Engineer: The target is the C-terminal region of a TonB protein from Roseivirga pacifica: MRLHIMFFLLVFIAASCKHSPPQTKNVRVHTSLPPHYPGGTAAWHNHVRSIIYRPKVDGRIYTGVVFLNFLVKTDSTVSDTQVVRGIHPTYDSLAVSILASSGPWVPATEKGQPVDARQAIRIVFPRLK

The starting binder is this nanobody: EVQLVESGGGLVQPGGSLRLSCAASGVDLDYFEMGWFRQAPGKGREFVATHIDEDFDYRTNYADSVKGRFTISRDNAGNSVYLQMNSLRAEDTAVYYCLFRDLSFFTNPEAYKYWGQGTQVTVSS

Computed backbone of the complex, before any changes:
């Protein structure tokens, strides 16, 4: 079955769904511009460094990387943060808090219009130096 | 602001050696993947070597054309990345660029890449 299905929608593709169309658009091409953090690497790491610490938990200090998935909304806020891969619940909660207090984000755009979009990010708890 | 400055290029005879340096400022190397790319006259930019941090399990990867001759390394104390180039050949003649990619933003790599200005390597007898 080689049917290349094109969904025709006004702003979003939901023609094959009977449900109220999700705010997501079924695009046959990639998202034009993903969300990004204004000031890029420097601003992001300054934000992280201002909050991050390595709590001692059960006599241990953990190192590693917490992977987060989250929604950047058109109002530039972060929502619906999920821990995709964590290192310890205490560190994972801290990572979520760091992301939740970040911003404002620049939302994704689709054909020049702001849209809600998911993004992934890593919060690094570096090795001791 | 992230700034990368390459140095160590020059003119060398075939079979010779050079060590390229990439000095970084405004960064902590623990938060970056690092690599070297090169661009020969009239060609596109090609991959040379990378030092990848996969959950702090650092790996090195090399283009087949340079394996066994080139070595990438890092010096966190000096905030620098190196490319040791041995047994140089005429086909190694190129502008060499270092690349840093922010580990935090792994799903949007094009927005968080930082290139150096390049350093010329010329291998000629």

Where does it sit?

Analyst: Its CDR3 runs along a target strand, with binder Ser104 pairing backbone to backbone with target Arg122. Binder Asp102 and Tyr114 hydrogen-bond to Thr41 on a target helix, while CDR1 and CDR2 lie near the target's C-terminal end. Numbering is sequential along each chain, not an antibody scheme. The structures and every effect on binding are computed judgments from a predictive model, not measurements.

Engineer: What does F56R in CDR2 do?

Analyst: It is predicted to improve binding and becomes the working design. Phe56 lay against target Val65 and Val124. In a shifted pose, arginine instead rests on target Arg127 and hydrogen-bonds to its backbone. That bond may outweigh the closeness of two positive charges, though CDR1 contacts also rearrange.

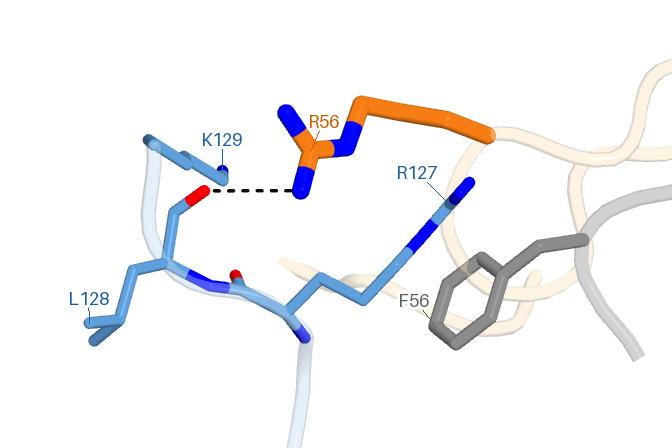
F56R near target Arg127, Leu128 and Lys129, with the old binder laid onto the new pose, the old side chain gray, the new one orange and target residues blue. The close-ups each come from a single predicted structure, whose polar contacts are dashed; the discussion ignores those that don't recur across predictions.

Engineer: And R101K/F106M/Y114E in CDR3?

Analyst: This mutant is predicted to impair binding severely. Phe106 covered target Phe67 and Ala120 through Arg122, Tyr114 bonded to target Thr41, and Arg101 only grazed the target. No reliable pose emerges. Losing two aromatic rings is a plausible cause, but the replacements cannot be separated.

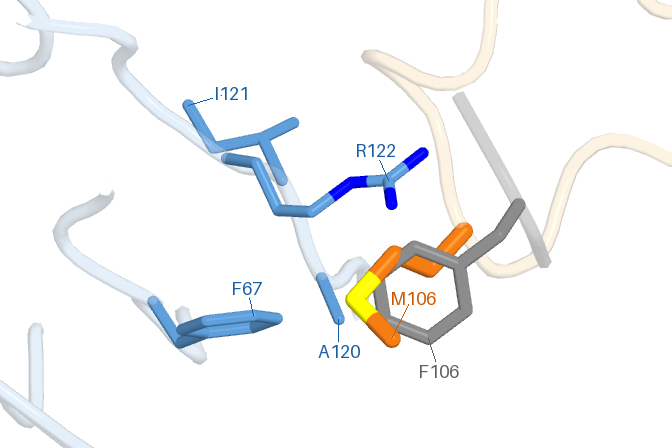
F106M with target Phe67, Ala120, Ile121 and Arg122.

Engineer: What about V27D in CDR1?

Analyst: It is predicted to impair binding greatly. Val27 only brushes target Thr41 and Ala42, so its contacts do not explain why the mutant cannot be placed with confidence. Perhaps valine supports the loop's shape in a way a charged group cannot.

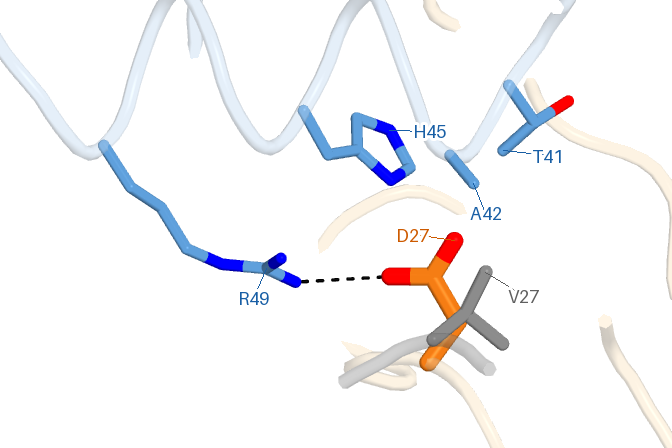
V27D with target Thr41, Ala42, His45 and Arg49.

Engineer: And its neighbor, D28S?

Analyst: That is predicted to impair binding. Asp28 used its backbone to bond to target Arg49, whereas serine lies against target His45. The pose moves, and binder Leu29 leaves His45 while Tyr114 loses a hydrogen bond to target Thr41. Those indirect losses may be the cost.

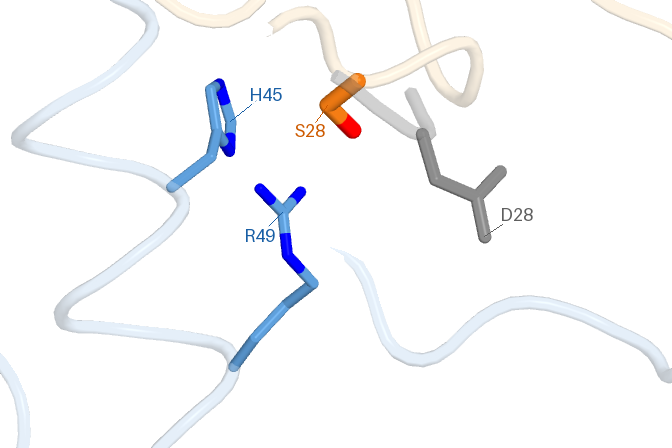
D28S near target His45 and Arg49, with the old binder laid onto the new pose.

Engineer: How does F105V/Y112R/Y114R fare?

Analyst: It is predicted to impair binding sharply. These CDR3 rings all met the target: Phe105 at Trp44 and Ile121, Tyr112 at Tyr37 and Gly40, and Tyr114 at Thr41. Shrinking one and making two cationic probably removes much of that fit, although there is no dependable pose to inspect.

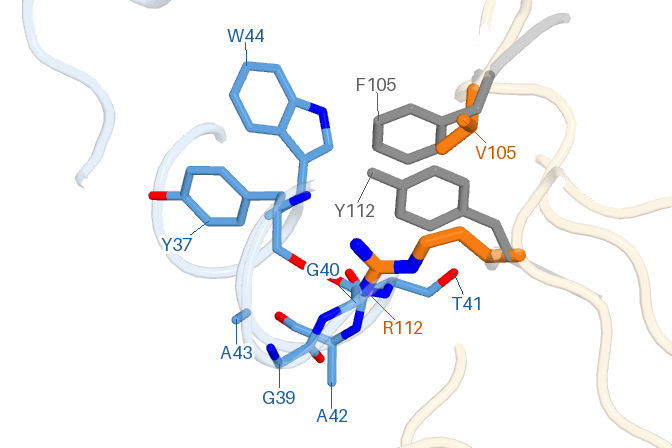
F105V/Y112R laid onto the earlier pose, near target Tyr37, Gly40, Thr41 and Trp44.

Engineer: What about R56N/R101L/Y112P?

Analyst: Together they are predicted to impair binding heavily, leaving the pose uncertain. Arg56 and Tyr112 bonded to the target backbone at Arg127 and Tyr37, respectively. Asparagine has less reach, and proline lacks a hydroxyl and constrains the loop, but no single replacement can be blamed.

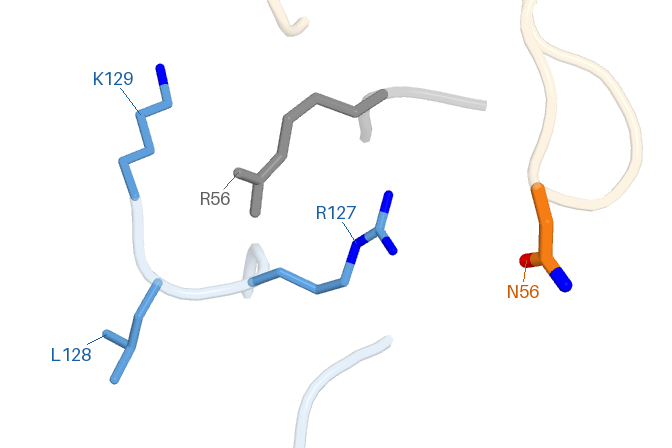
R56N laid onto the earlier pose, near target Arg127, Leu128 and Lys129.

Engineer: And R56K?

Analyst: Lysine is predicted to improve binding, and it enters the working design. The pose adjusts, and residue 56 trades its contacts with target Arg127 for contact with Lys129. Easing the charge crowding at Arg127 might help, though the new neighbor is positive too.

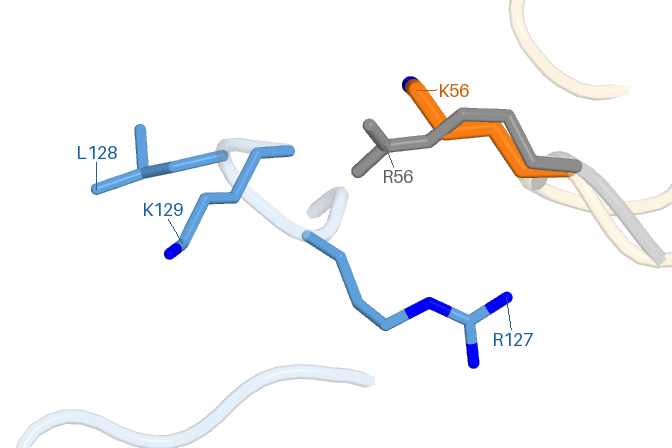
R56K with target Arg127, Leu128 and Lys129.

Engineer: What happens with S104W in CDR3?

Analyst: It is predicted to impair binding severely. Serine paired with target Arg122 through the backbone, which tryptophan could also do, yet the mutant has no trustworthy pose. The bulky ring may not be accommodated in the loop as it stands.

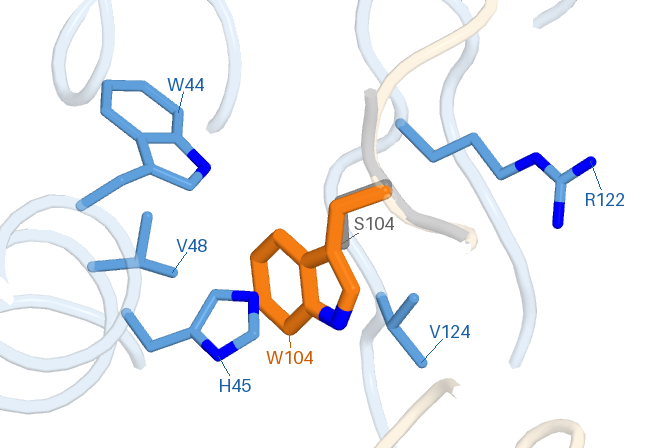
S104W with target Trp44, His45, Val48, Arg122 and Val124.

Engineer: And Y112F?

Analyst: This is predicted to impair binding greatly. Tyr112 hydrogen-bonds to the backbone of target Tyr37 and rests on Gly40. Phenylalanine lacks only the hydroxyl, yet no convincing pose remains, which suggests that this hydrogen bond is an important anchor.

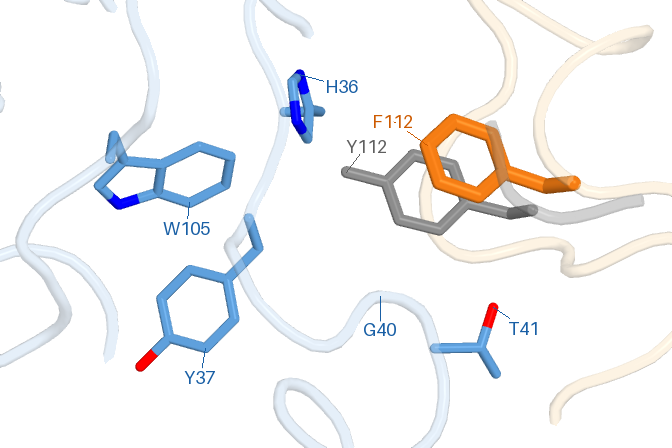
Y112F with target His36, Tyr37, Gly40, Thr41 and Trp105.

Engineer: What does D30I/D102K do?

Analyst: The pair is predicted to impair binding sharply. Asp30 in CDR1 touched target Pro126, and Asp102 in CDR3 hydrogen-bonded to target Thr41 and His45. A long, positive lysine seems a poor substitute for that short acceptor, but the pose is unresolved and D30I may contribute.

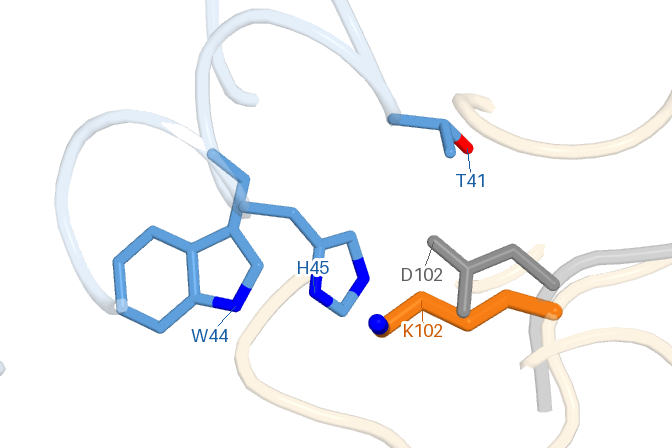
D102K laid onto the earlier pose, near target Thr41, Trp44 and His45.

Engineer: How about D57G/L103F?

Analyst: It is predicted to impair binding. Phe103 keeps the backbone bond to target Arg122 and adds packing against Val65, Arg122 and Val124, while binder Glu33 gains a salt bridge to Arg122 in the shifted pose. However, glycine removes the CDR2 salt bridge to target Arg127, and CDR1 exchanges several contacts. The losses apparently outweigh the gains.

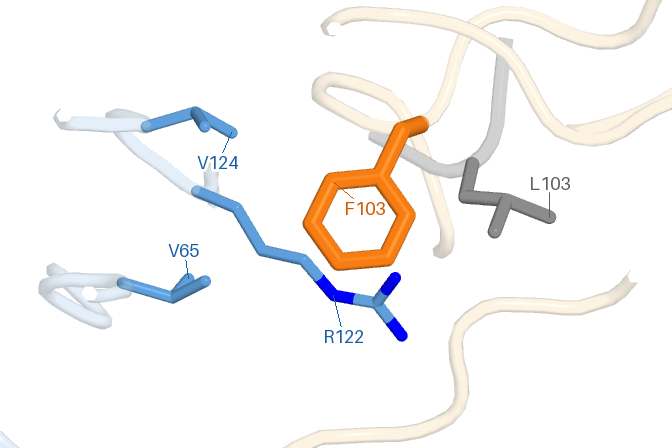
L103F near target Val65, Arg122 and Val124, with the old binder laid onto the new pose.

Engineer: And T107I in CDR3?

Analyst: Isoleucine is predicted to impair binding heavily. Threonine hydrogen-bonded to target Gln119, while its nonpolar replacement simply lies along Arg118 through Ala120. Despite some new contacts nearby, binder Asn108 and Tyr112 lose their bonds to the target backbone at Pro35 and Tyr37. Releasing that target loop may be the main cost.

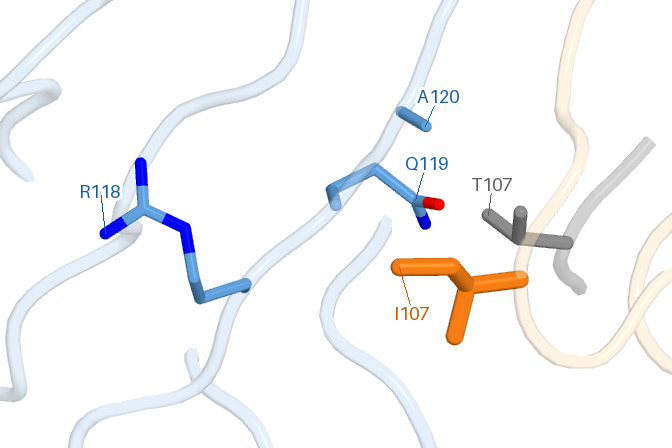
T107I with target Arg118, Gln119 and Ala120.

Engineer: What about S104W/F106I?

Analyst: This mutant is predicted to improve binding, and both replacements join the working design. Trp104 keeps serine's backbone pairing and spreads across target Trp44, His45, Val48, Ile123 and Val124, bridging helix and strand. Phe106 was touching target Ala120 and Arg122; isoleucine also reaches Phe67 and Ile121 and pairs with the Ala120 backbone. Since S104W alone fared badly, the smaller, strand-favoring isoleucine probably lets the tryptophan settle. What F106I does alone is unknown.

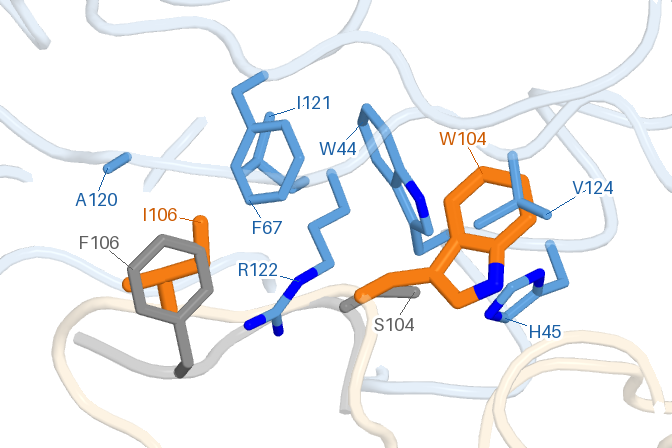
S104W/F106I with target Trp44, His45, Phe67, Ala120, Ile121, Arg122 and Val124.

Engineer: And K56R/L99Y/K113L?

Analyst: The combination is predicted to improve binding and is carried forward whole. In the working design, Lys56 had come to bond to the backbone of target Arg127. With a shift in pose, arginine reaches the Leu128 backbone too, and binder Asp30 gains contact with target Val124. CDR3 positions 99 and 113 make no lasting target contact before or after, but could act indirectly. Lysine beat arginine earlier, so K56R cannot simply take the credit.

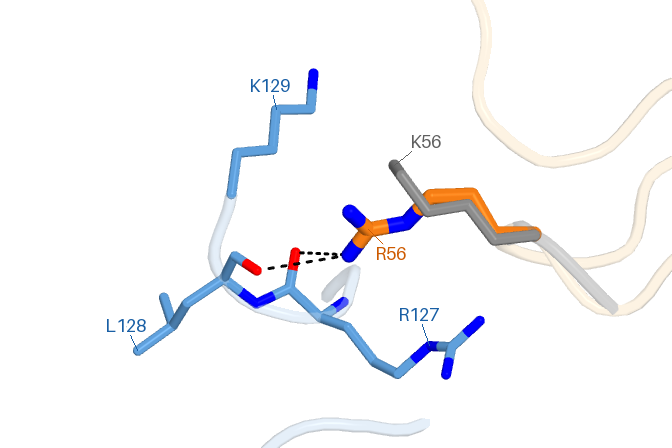
K56R near target Arg127, Leu128 and Lys129, with the old binder laid onto the new pose.

Engineer: What does T107S do?

Analyst: It is predicted to leave binding about unchanged, so threonine stays. Serine loses the hydrogen bond to target Gln119 but still touches it, keeps the bond to the Ala120 backbone and adds backbone pairing there. Given the isoleucine result, a small hydroxyl-bearing side chain seems to suit this spot.

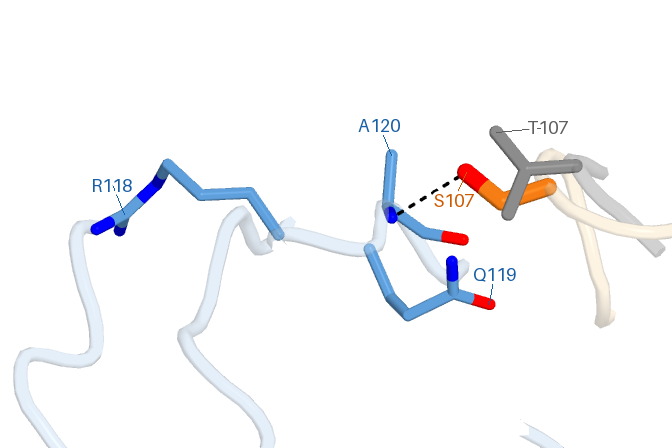
T107S with target Arg118, Gln119 and Ala120.

Engineer: And Y112L?

Analyst: Leucine is predicted to impair binding severely, with no credible pose. It offers neither the ring that lay against target Tyr37 and Gly40 nor a hydroxyl for the Tyr37 backbone. As with phenylalanine, the missing hydrogen bond is a likely cause.

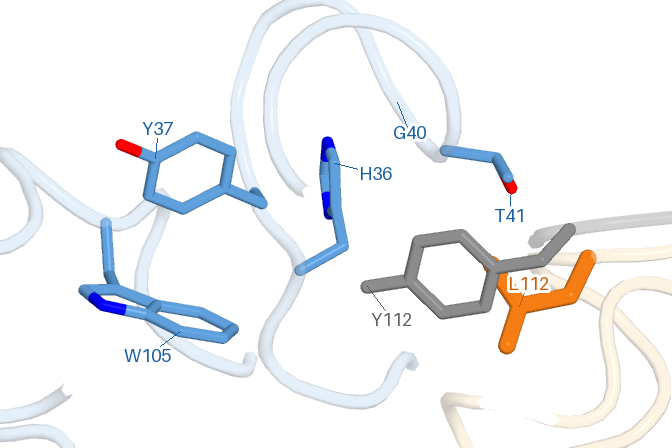
Y112L with target His36, Tyr37, Gly40, Thr41 and Trp105.

Engineer: How does W104S/I106F/T107S fare?

Analyst: It is predicted to impair binding greatly. Ser104 keeps the backbone pairing and bonds to target His45, but gives up tryptophan's broad packing. Phe106 loses the backbone pairing with target Ala120, although it and Ser107 now touch target Phe12. Because T107S alone was neutral, undoing the pair at 104 and 106 is the probable cause.

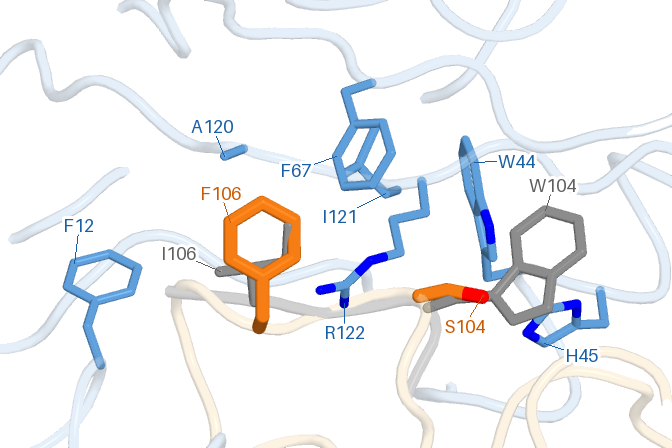
W104S/I106F with target Phe12, Trp44, His45, Phe67, Ala120, Ile121 and Arg122.

Engineer: Which design is best overall?

Analyst: The one carrying F56R/L99Y/S104W/F106I/K113L, which is predicted to bind far better than the start, with a confidently modelled interface: EVQLVESGGGLVQPGGSLRLSCAASGVDLDYFEMGWFRQAPGKGREFVATHIDEDRDYRTNYADSVKGRFTISRDNAGNSVYLQMNSLRAEDTAVYYCYFRDLWFITNPEAYLYWGQGTQVTVSS

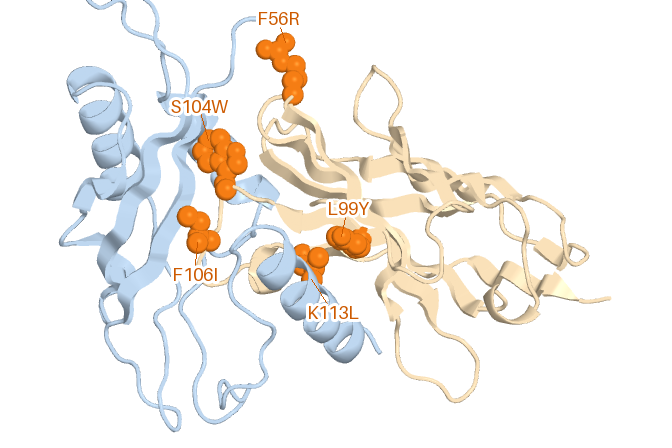
The whole final complex, with the target pale blue, the binder pale orange and side chains that differ from the start as orange spheres.

Engineer: So what does this target want from a binder?

Analyst: The predictions favor a CDR3 that pairs with the target strand at Ala120 and Arg122 and covers the hydrophobic surface between strand and helix. That means tryptophan at binder position 104 together with isoleucine at 106, with Phe105 retained between them.

Around that core, they favor polar anchors: tyrosine at 112 for the target's Tyr37 backbone, and threonine or serine at 107. Binder Asp102 and Tyr114 at target Thr41, and Asp57 at target Arg127, also look worth keeping, though they were changed only in combinations. At binder position 56, a long arginine or lysine appears to suit the target's tail.

They disfavor aspartate at binder position 27, serine at 28, isoleucine at 107, losing the hydroxyl at 112, and introducing Trp104 while Phe106 remains. Extra packing does not reliably help predicted binding when it comes at the expense of the polar anchors.